Single substitutions in a minibinder against a SnoaL-like protein

Target, a SnoaL-like domain-containing protein from Alphaproteobacteria: MTRPDPTQAAAEAARIVDAFLEASMRPDPVAAAAFMTPDVRIVFTGGRVFGHPGEATAFNAKRYRWVKKRILRNDVVPGPDETIVYNLGTLYGEWPDGTPFEGNRYIDRFVVRDGLIVSHEVWNDSAERILDPGLGA

Starting minibinder, 93 residues: SEEEAKMEVIKEAFRHVLPRRRQRRELRRLIRKLLKEGKSDEEIMEEVKKFMRKNGGSFGVVERLLELGVSFEELLEALEELEEEDELEDDDD

Modelled complex:
């Protein structure tokens, strides 16, 4: 029995990641969970470990009044059993006091198996922007 | 509403796992036929898995939706809505 064509699986993985991020940006963590396995491992900024996208939504609600991604690209690493997707871009939104921001850089790393996200890791420079508000202005 | 939001999630999932309109139409016809024939959820699931494999789409998201309580009737409804939307985009004549 042969595995699915890696190129086709990679394209599907990128689409699944985009769908997950669209749901997450609303935010709609219940919808976002449909694209993840029930035992997904989420590693958020600072090394915080979550098991459901709703926890990531709750964390973001403390850091931002609201936040969205300006997605630049997916860098995709196909493989026989899984596809890795790096989604890159910048964040924009409002800090809790209503001050707007844009340009915070991020990388999200996803591991996709059989059409579902099994791992999601998040890096961004939002903490740097908070510590030095003039940075990136 | 919650029902409208549920339908939008299902439709978005199908657009991503079956990106071609022909694939979605074929799946819609398959599920409709099996439901009319009174097939069990297990039988429908096996036929949908076969369909997804043949079309190069992963079954994982569909299986996840079913685990979250979405019925095959709701999947069919979402595919019917997608068919209506696809026809409006392509058949302006």
């Amino acid at each position: 029995m042969t595995r699915p064509d890696p190129t086709q699986a990679a394209a599907e993985a990128a689409r699944i990641v985009d769908a997950f991020l669209e749901a997450s940006m609303r935010p709609d963590p219940v919808a976002a969970a449909a694209f993840m396995t029930p035992d997904v491992r989420i590693v958020f900024t600072g090394g915080r470990v979550f098991g459901h996208p709703g926890e990531a939504t709750a964390f973001n609600a403390k850091r931002y009044r609201w936040v969205k991604k300006r997605i630049l690209r997916n860098d995709v690493v196909p493989g026989p059993d899984e596809t890795i997707v790096y989604n890159l871009g910048t964040l924009y939104g409002e800090w809790p006091d209503g001050t707007p921001f844009e340009g915070n850089r991020y990388i999200d790393r996803f591991v996709v198996r059989d059409g579902l996200i099994v791992s999601h890791e998040v890096w961004n420079d939002s903490a740097e922007r908070i510590l030095d508000p003039g940075l990136g202005a | 509403s919650e029902e409208e939001a549920k339908m939008e999630v299902i439709k978005e999932a199908f657009r991503h796992v079956l990106p071609r309109r022909r694939q979605r139409r074929e799946l819609r016809r398959l599920i409709r036929k099996l439901l009319k024939e009174g097939k069990s959820d297990e039988e429908i699931m096996e036929e949908v898995k076969k369909f997804m494999r043949k079309n190069g789409g992963s079954f994982g998201v569909v299986e996840r939706l079913l685990e979250l309580g979405v019925s095959f009737e709701e999947l069919l409804e979402a595919l019917e809505e997608l068919e209506e939307e696809d026809e409006l985009e392509d058949d302006d004549d």

The site spans the target's N-terminal helical region and residues 114 to 116. It combines nonpolar side chains, including Ala19, Phe35 and Leu116, with charged ones, including Glu12, Arg15, Glu22 and Asp114. None of these binders has been made or assayed, and all structures and binding effects are computed. Each design is compared with the baseline, the best design up to that point.

For Arg64Gln, predicted binding is lower. In binder helix 4, Arg64 lies against target Ala34, Pro38 and Leu116 and hydrogen-bonds to the Met36 backbone. Glutamine may fail to reproduce this fit, but the variant cannot be placed reliably on the target.

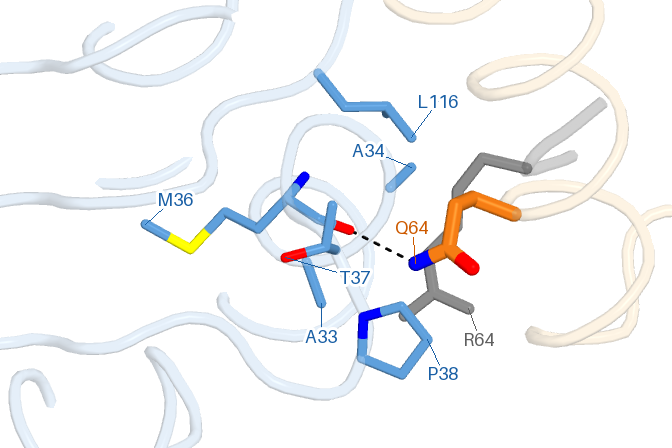
Arg64Gln near target Ala34, Met36, Pro38 and Leu116, with the old side chain gray, the new one orange and target residues blue. Throughout, dashed lines are the polar contacts of just the one model drawn; some don't hold up in repeat predictions, and the text doesn't count them.

Ser58Val seems unfavorable to predicted binding. This binder loop serine touches target Asp114 and hydrogen-bonds to target Glu12 through both backbone and side chain. Valine removes the hydroxyl and adds a branch near the backbone; either could matter, and the resulting complex is uncertain.

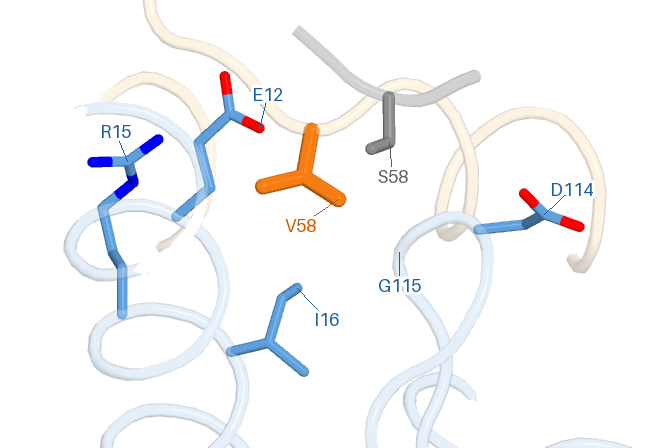
Ser58Val with target Glu12, Arg15 and Asp114.

Carrying Arg64Tyr, the binder is expected to be weaker than the baseline. A rigid ring may fit poorly where the flexible arginine reaches the target's Met36 backbone, although no dependable structure emerges to show this.

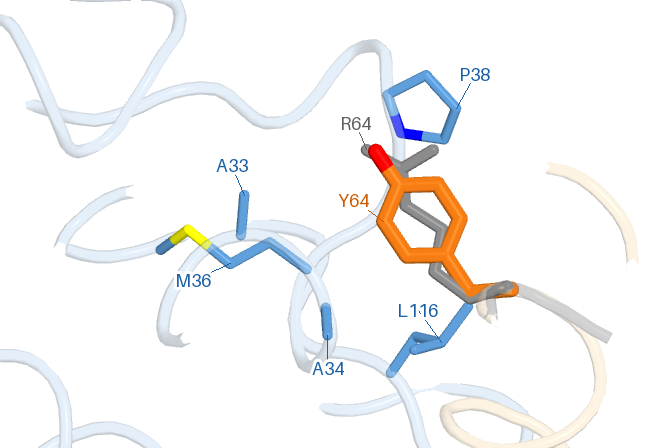
Arg64Tyr, overlaid on the baseline pose, with target Ala34, Met36, Pro38 and Leu116.

For Glu12Val, predicted binding is steady. Binder Glu12, in helix 1, sits near the like charge of target Glu22. Valine removes that pairing but only grazes target Ala19 and Phe35, and binder Gly56 loses its backbone hydrogen bond to target Gln8. Charge relief alone appears insufficient, and the baseline stays.

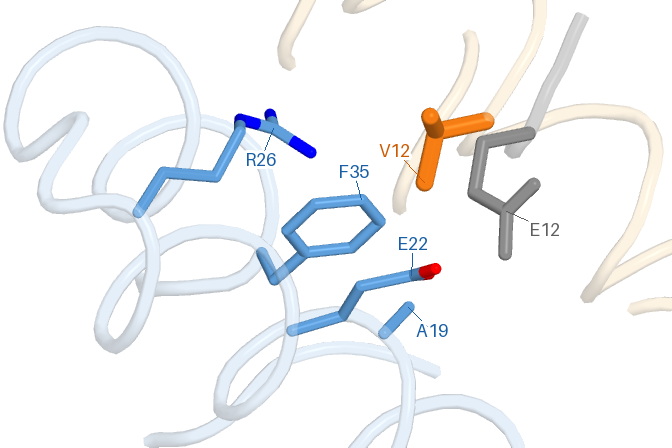
Glu12Val with target Ala19, Glu22 and Phe35.

Val17Ala appears to reduce computed binding. The helix 1 valine makes only glancing contact with target Glu12 and Ile16, and the variant's placement is uncertain, so the contacts do not explain the loss.

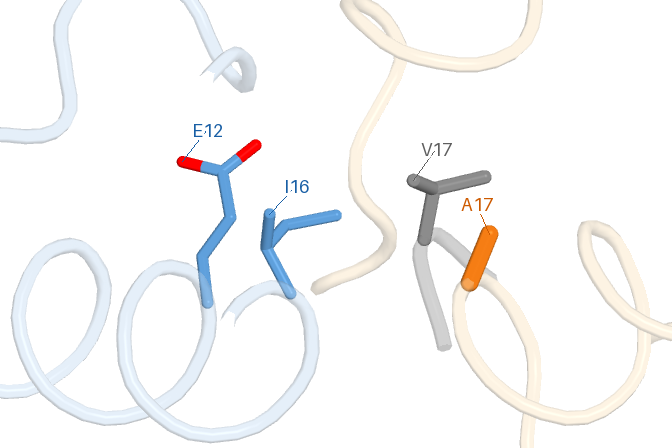
Val17Ala with target Glu12 and Ile16.

Carrying Gly56Glu, the binder is predicted to be comparable to the baseline, which stays. The loop glycine's backbone hydrogen bond to target Gln8 gives way to marginal contact with target Glu12, and binder Ser58 loses contact with target Asp114. Neither lost interaction seems essential here.

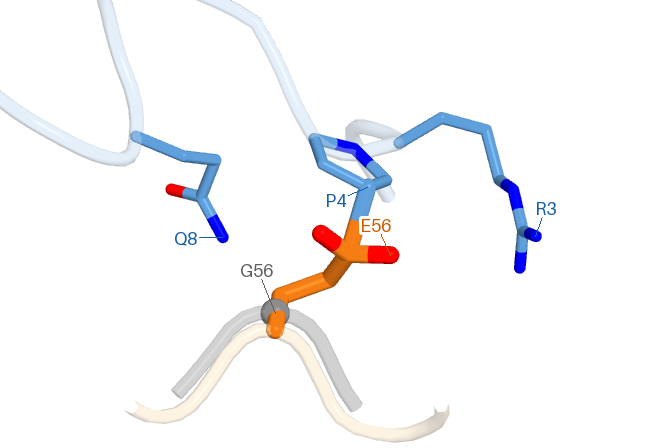
Gly56Glu with target Arg3, Pro4 and Gln8.

For Phe59Tyr, modelled binding is about the same. In helix 4, phenylalanine only brushes target Asp114 and tyrosine makes no lasting contact, so the added hydroxyl apparently finds no partner on the target. Phe59 stays.

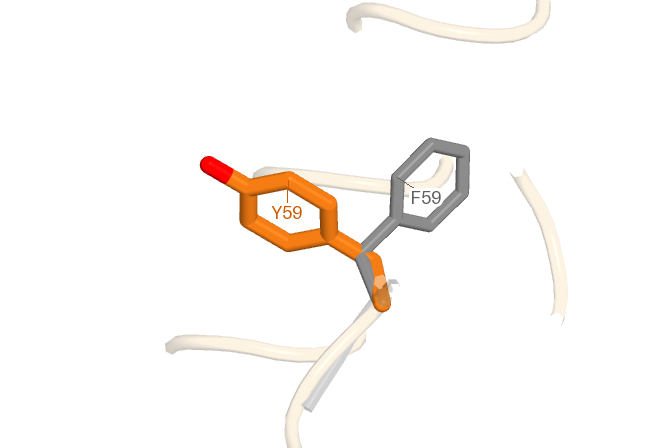
Phe59Tyr, with no target residue close enough to draw.

Ser58Thr, placed in the baseline, seems unfavorable to predicted binding. Threonine retains a hydroxyl that could bond to target Glu12, yet it too yields no reliable complex. Threonine and valine both branch at the beta carbon, suggesting that this loop position tolerates such bulk poorly.

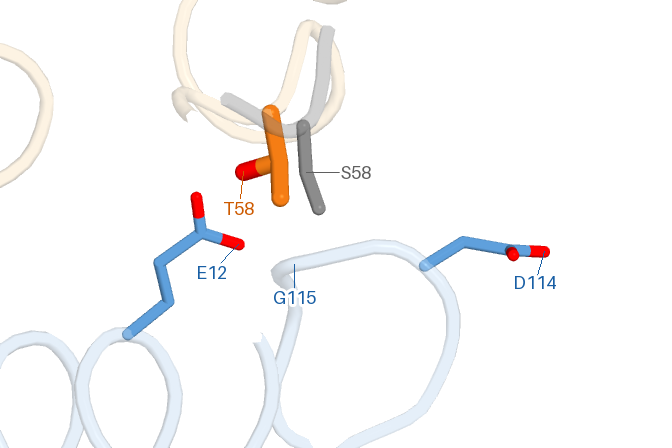
Ser58Thr with target Glu12, Asp114 and Gly115.

With Arg64Trp, the binder is predicted to be weaker, and its position on the target is unresolved. As with tyrosine, a large aromatic ring may be ill suited to the space arginine occupies beside target Ala34, Pro38 and Leu116. The starting design remains the baseline.

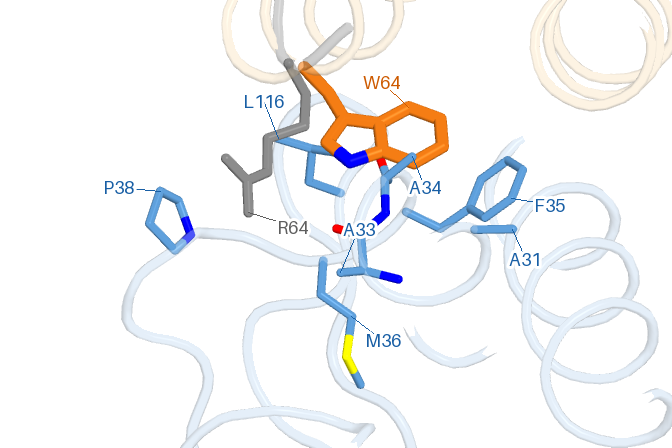
Arg64Trp, overlaid on the baseline pose, with target Ala34, Met36, Pro38 and Leu116.

For Glu12Phe, predicted binding is much higher. In place of a negative charge near target Glu22, the ring rests against target Ala19, Glu22, Ala23, Arg26 and Phe35. Since valine also removes the charge, the gain probably comes from covering this surface. It comes despite lost contacts from binder His16, Gly56 and Leu68 to target Arg15, Gln8 and Ala34, respectively. Phe12 is carried forward.

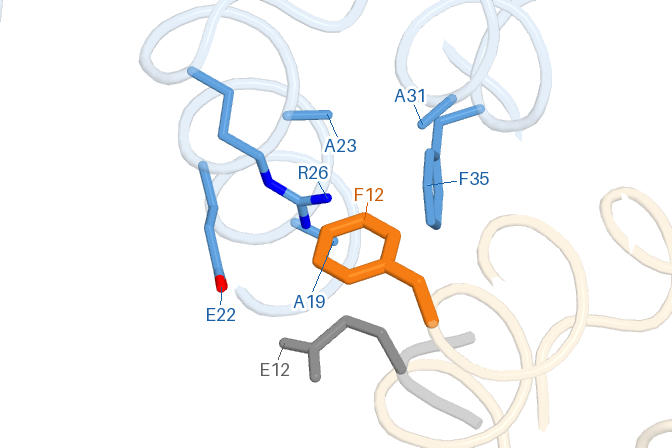
Glu12Phe with target Ala19, Glu22, Ala23, Arg26 and Phe35.

His16Ala, added to this baseline, appears highly favorable to computed binding. The helix 1 histidine contacts target Ala19 and hydrogen-bonds to Glu22. Alanine gives these up, keeps the backbone hydrogen bond to target Arg15 and settles against Arg15 and Ile16. Binder Val9 gains contact with target Phe35, binder Val61 meets target Leu116, and the Gly56 bond to target Gln8 returns, although binder Phe12 loses target Ala19, Ala23 and Phe35. The smaller side chain may let the whole binder seat better. Ala16 is kept.

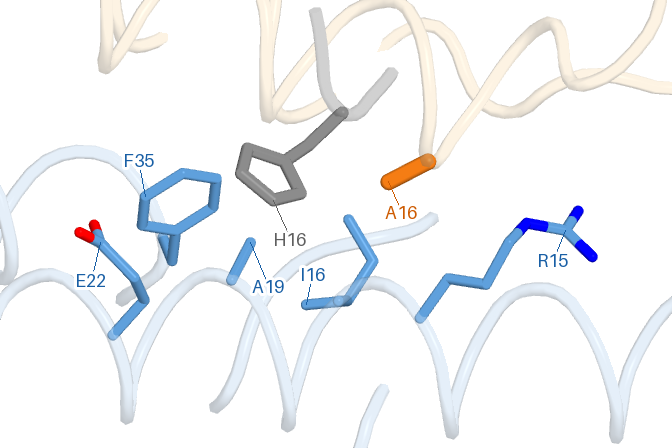
His16Ala with target Arg15, Ile16, Ala19 and Glu22.

Carrying Gly57Leu, the binder is expected to be stronger than the baseline. The loop glycine skims target Glu12, and leucine only skims target Gln8, Glu12 and Arg15, so the benefit may be indirect. Binder Phe12 regains target Ala19 and Phe35, while binder Ala16 shifts its packing from target Arg15 and Ile16 to Phe35, which binder Val9 no longer contacts. Leu57 joins the baseline.

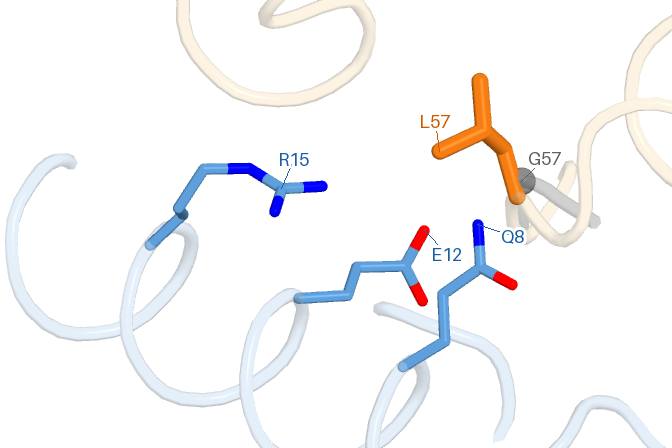
Gly57Leu with target Gln8, Glu12 and Arg15.

For Arg64Asn, predicted binding is steady. Asparagine gives up packing against target Ala34 and Pro38 but keeps Leu116 and hydrogen-bonds to the backbone of Ala33, Ala34 and Met36. Binder Ala13 and Arg53 lose target Phe35 and Met1, respectively. The new bonds may offset these losses. Glutamine's poorer result comes from an earlier baseline, so side-chain length need not be the only difference. Arg64 stays.

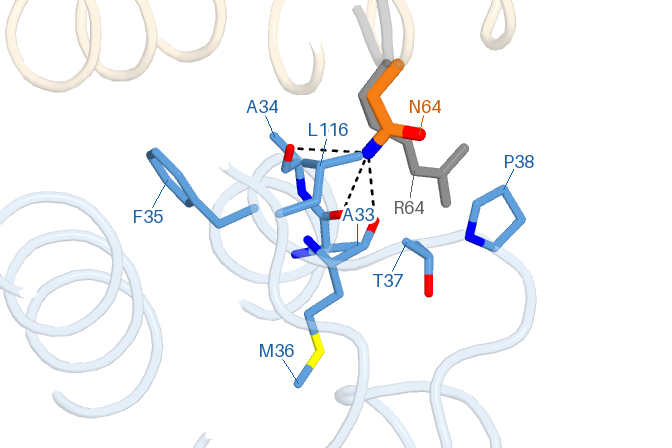
Arg64Asn with target Ala33, Ala34, Met36 and Leu116.

Leu68Lys seems inconsequential for modelled binding and is not kept. This helix 4 leucine now scarcely reaches target Ala34, and lysine finds no stable partner, consistent with a peripheral position. Binder Arg64 also loses contact with target Leu116.

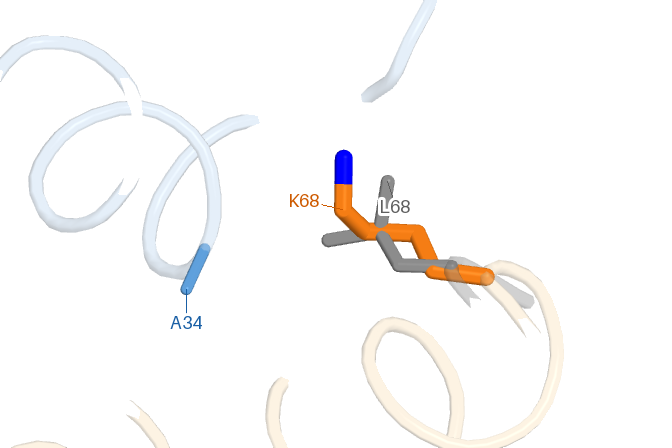
Leu68Lys with target Ala34.

Carrying Asn55Gln, the binder is predicted to be much like the baseline. Both helix 3 residues hydrogen-bond to target Gln8 through their backbone, which probably makes the extra side-chain length immaterial. Asn55 stays.

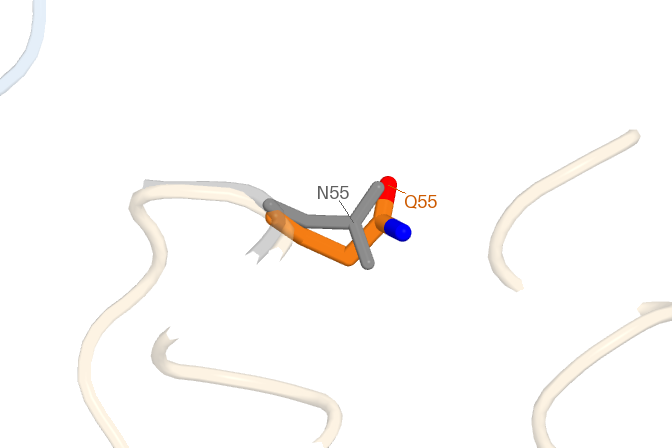
Asn55Gln, with no target residue near enough to be shown.

For Arg53Gln, computed binding is essentially unchanged. The helix 3 arginine leans on target Met1, whereas glutamine has no persistent contact, and binder Ala13 loses target Phe35. The contact at the target's terminus appears to add little, and the baseline stands.

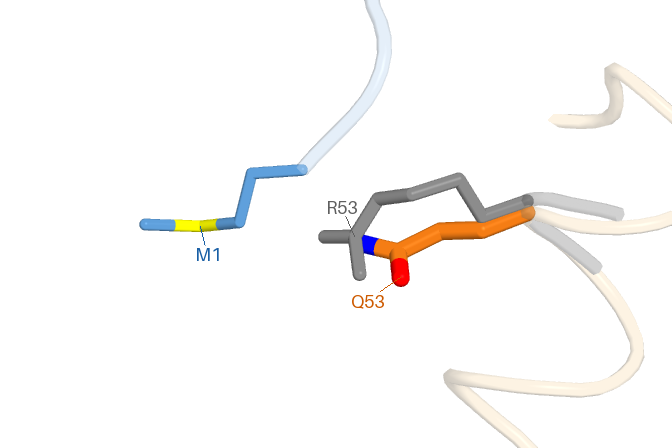
Arg53Gln with target Met1.

The best design is Glu12Phe/His16Ala/Gly57Leu, with a confidently modelled interface and far better predicted binding than the start: SEEEAKMEVIKFAFRAVLPRRRQRRELRRLIRKLLKEGKSDEEIMEEVKKFMRKNGLSFGVVERLLELGVSFEELLEALEELEEEDELEDDDD

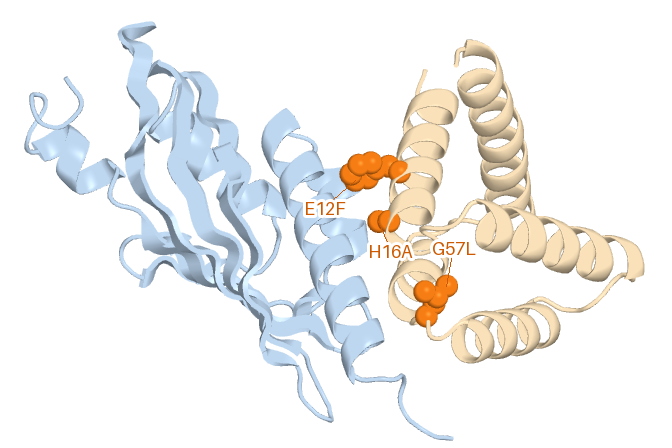
The final complex, with the target pale blue, the binder pale orange and the substituted side chains as orange spheres.

The predictions favor a binder whose helix 1 presents a large nonpolar ring at position 12 to target Ala19, Ala23 and Phe35, with a small side chain at 16 whose backbone bonds to target Arg15. In the binder's loop, they favor serine at 58 for hydrogen bonding to target Glu12, and leucine over glycine at 57. Binder helix 4 completes the interface, with Gly60 bonded to the backbone of target Asp114, Val61 against target Leu116, and a hydrogen-bond donor at 64 reaching the target's Met36 backbone. Arginine serves there, as does asparagine in the final background.

On the binder, the predictions argue against glutamate or valine at 12, histidine at 16, alanine at 17, beta-branched residues at 58, and glutamine or large aromatics at 64. The substitutions tried at 53, 55, 56, 59 and 68 make little predicted difference.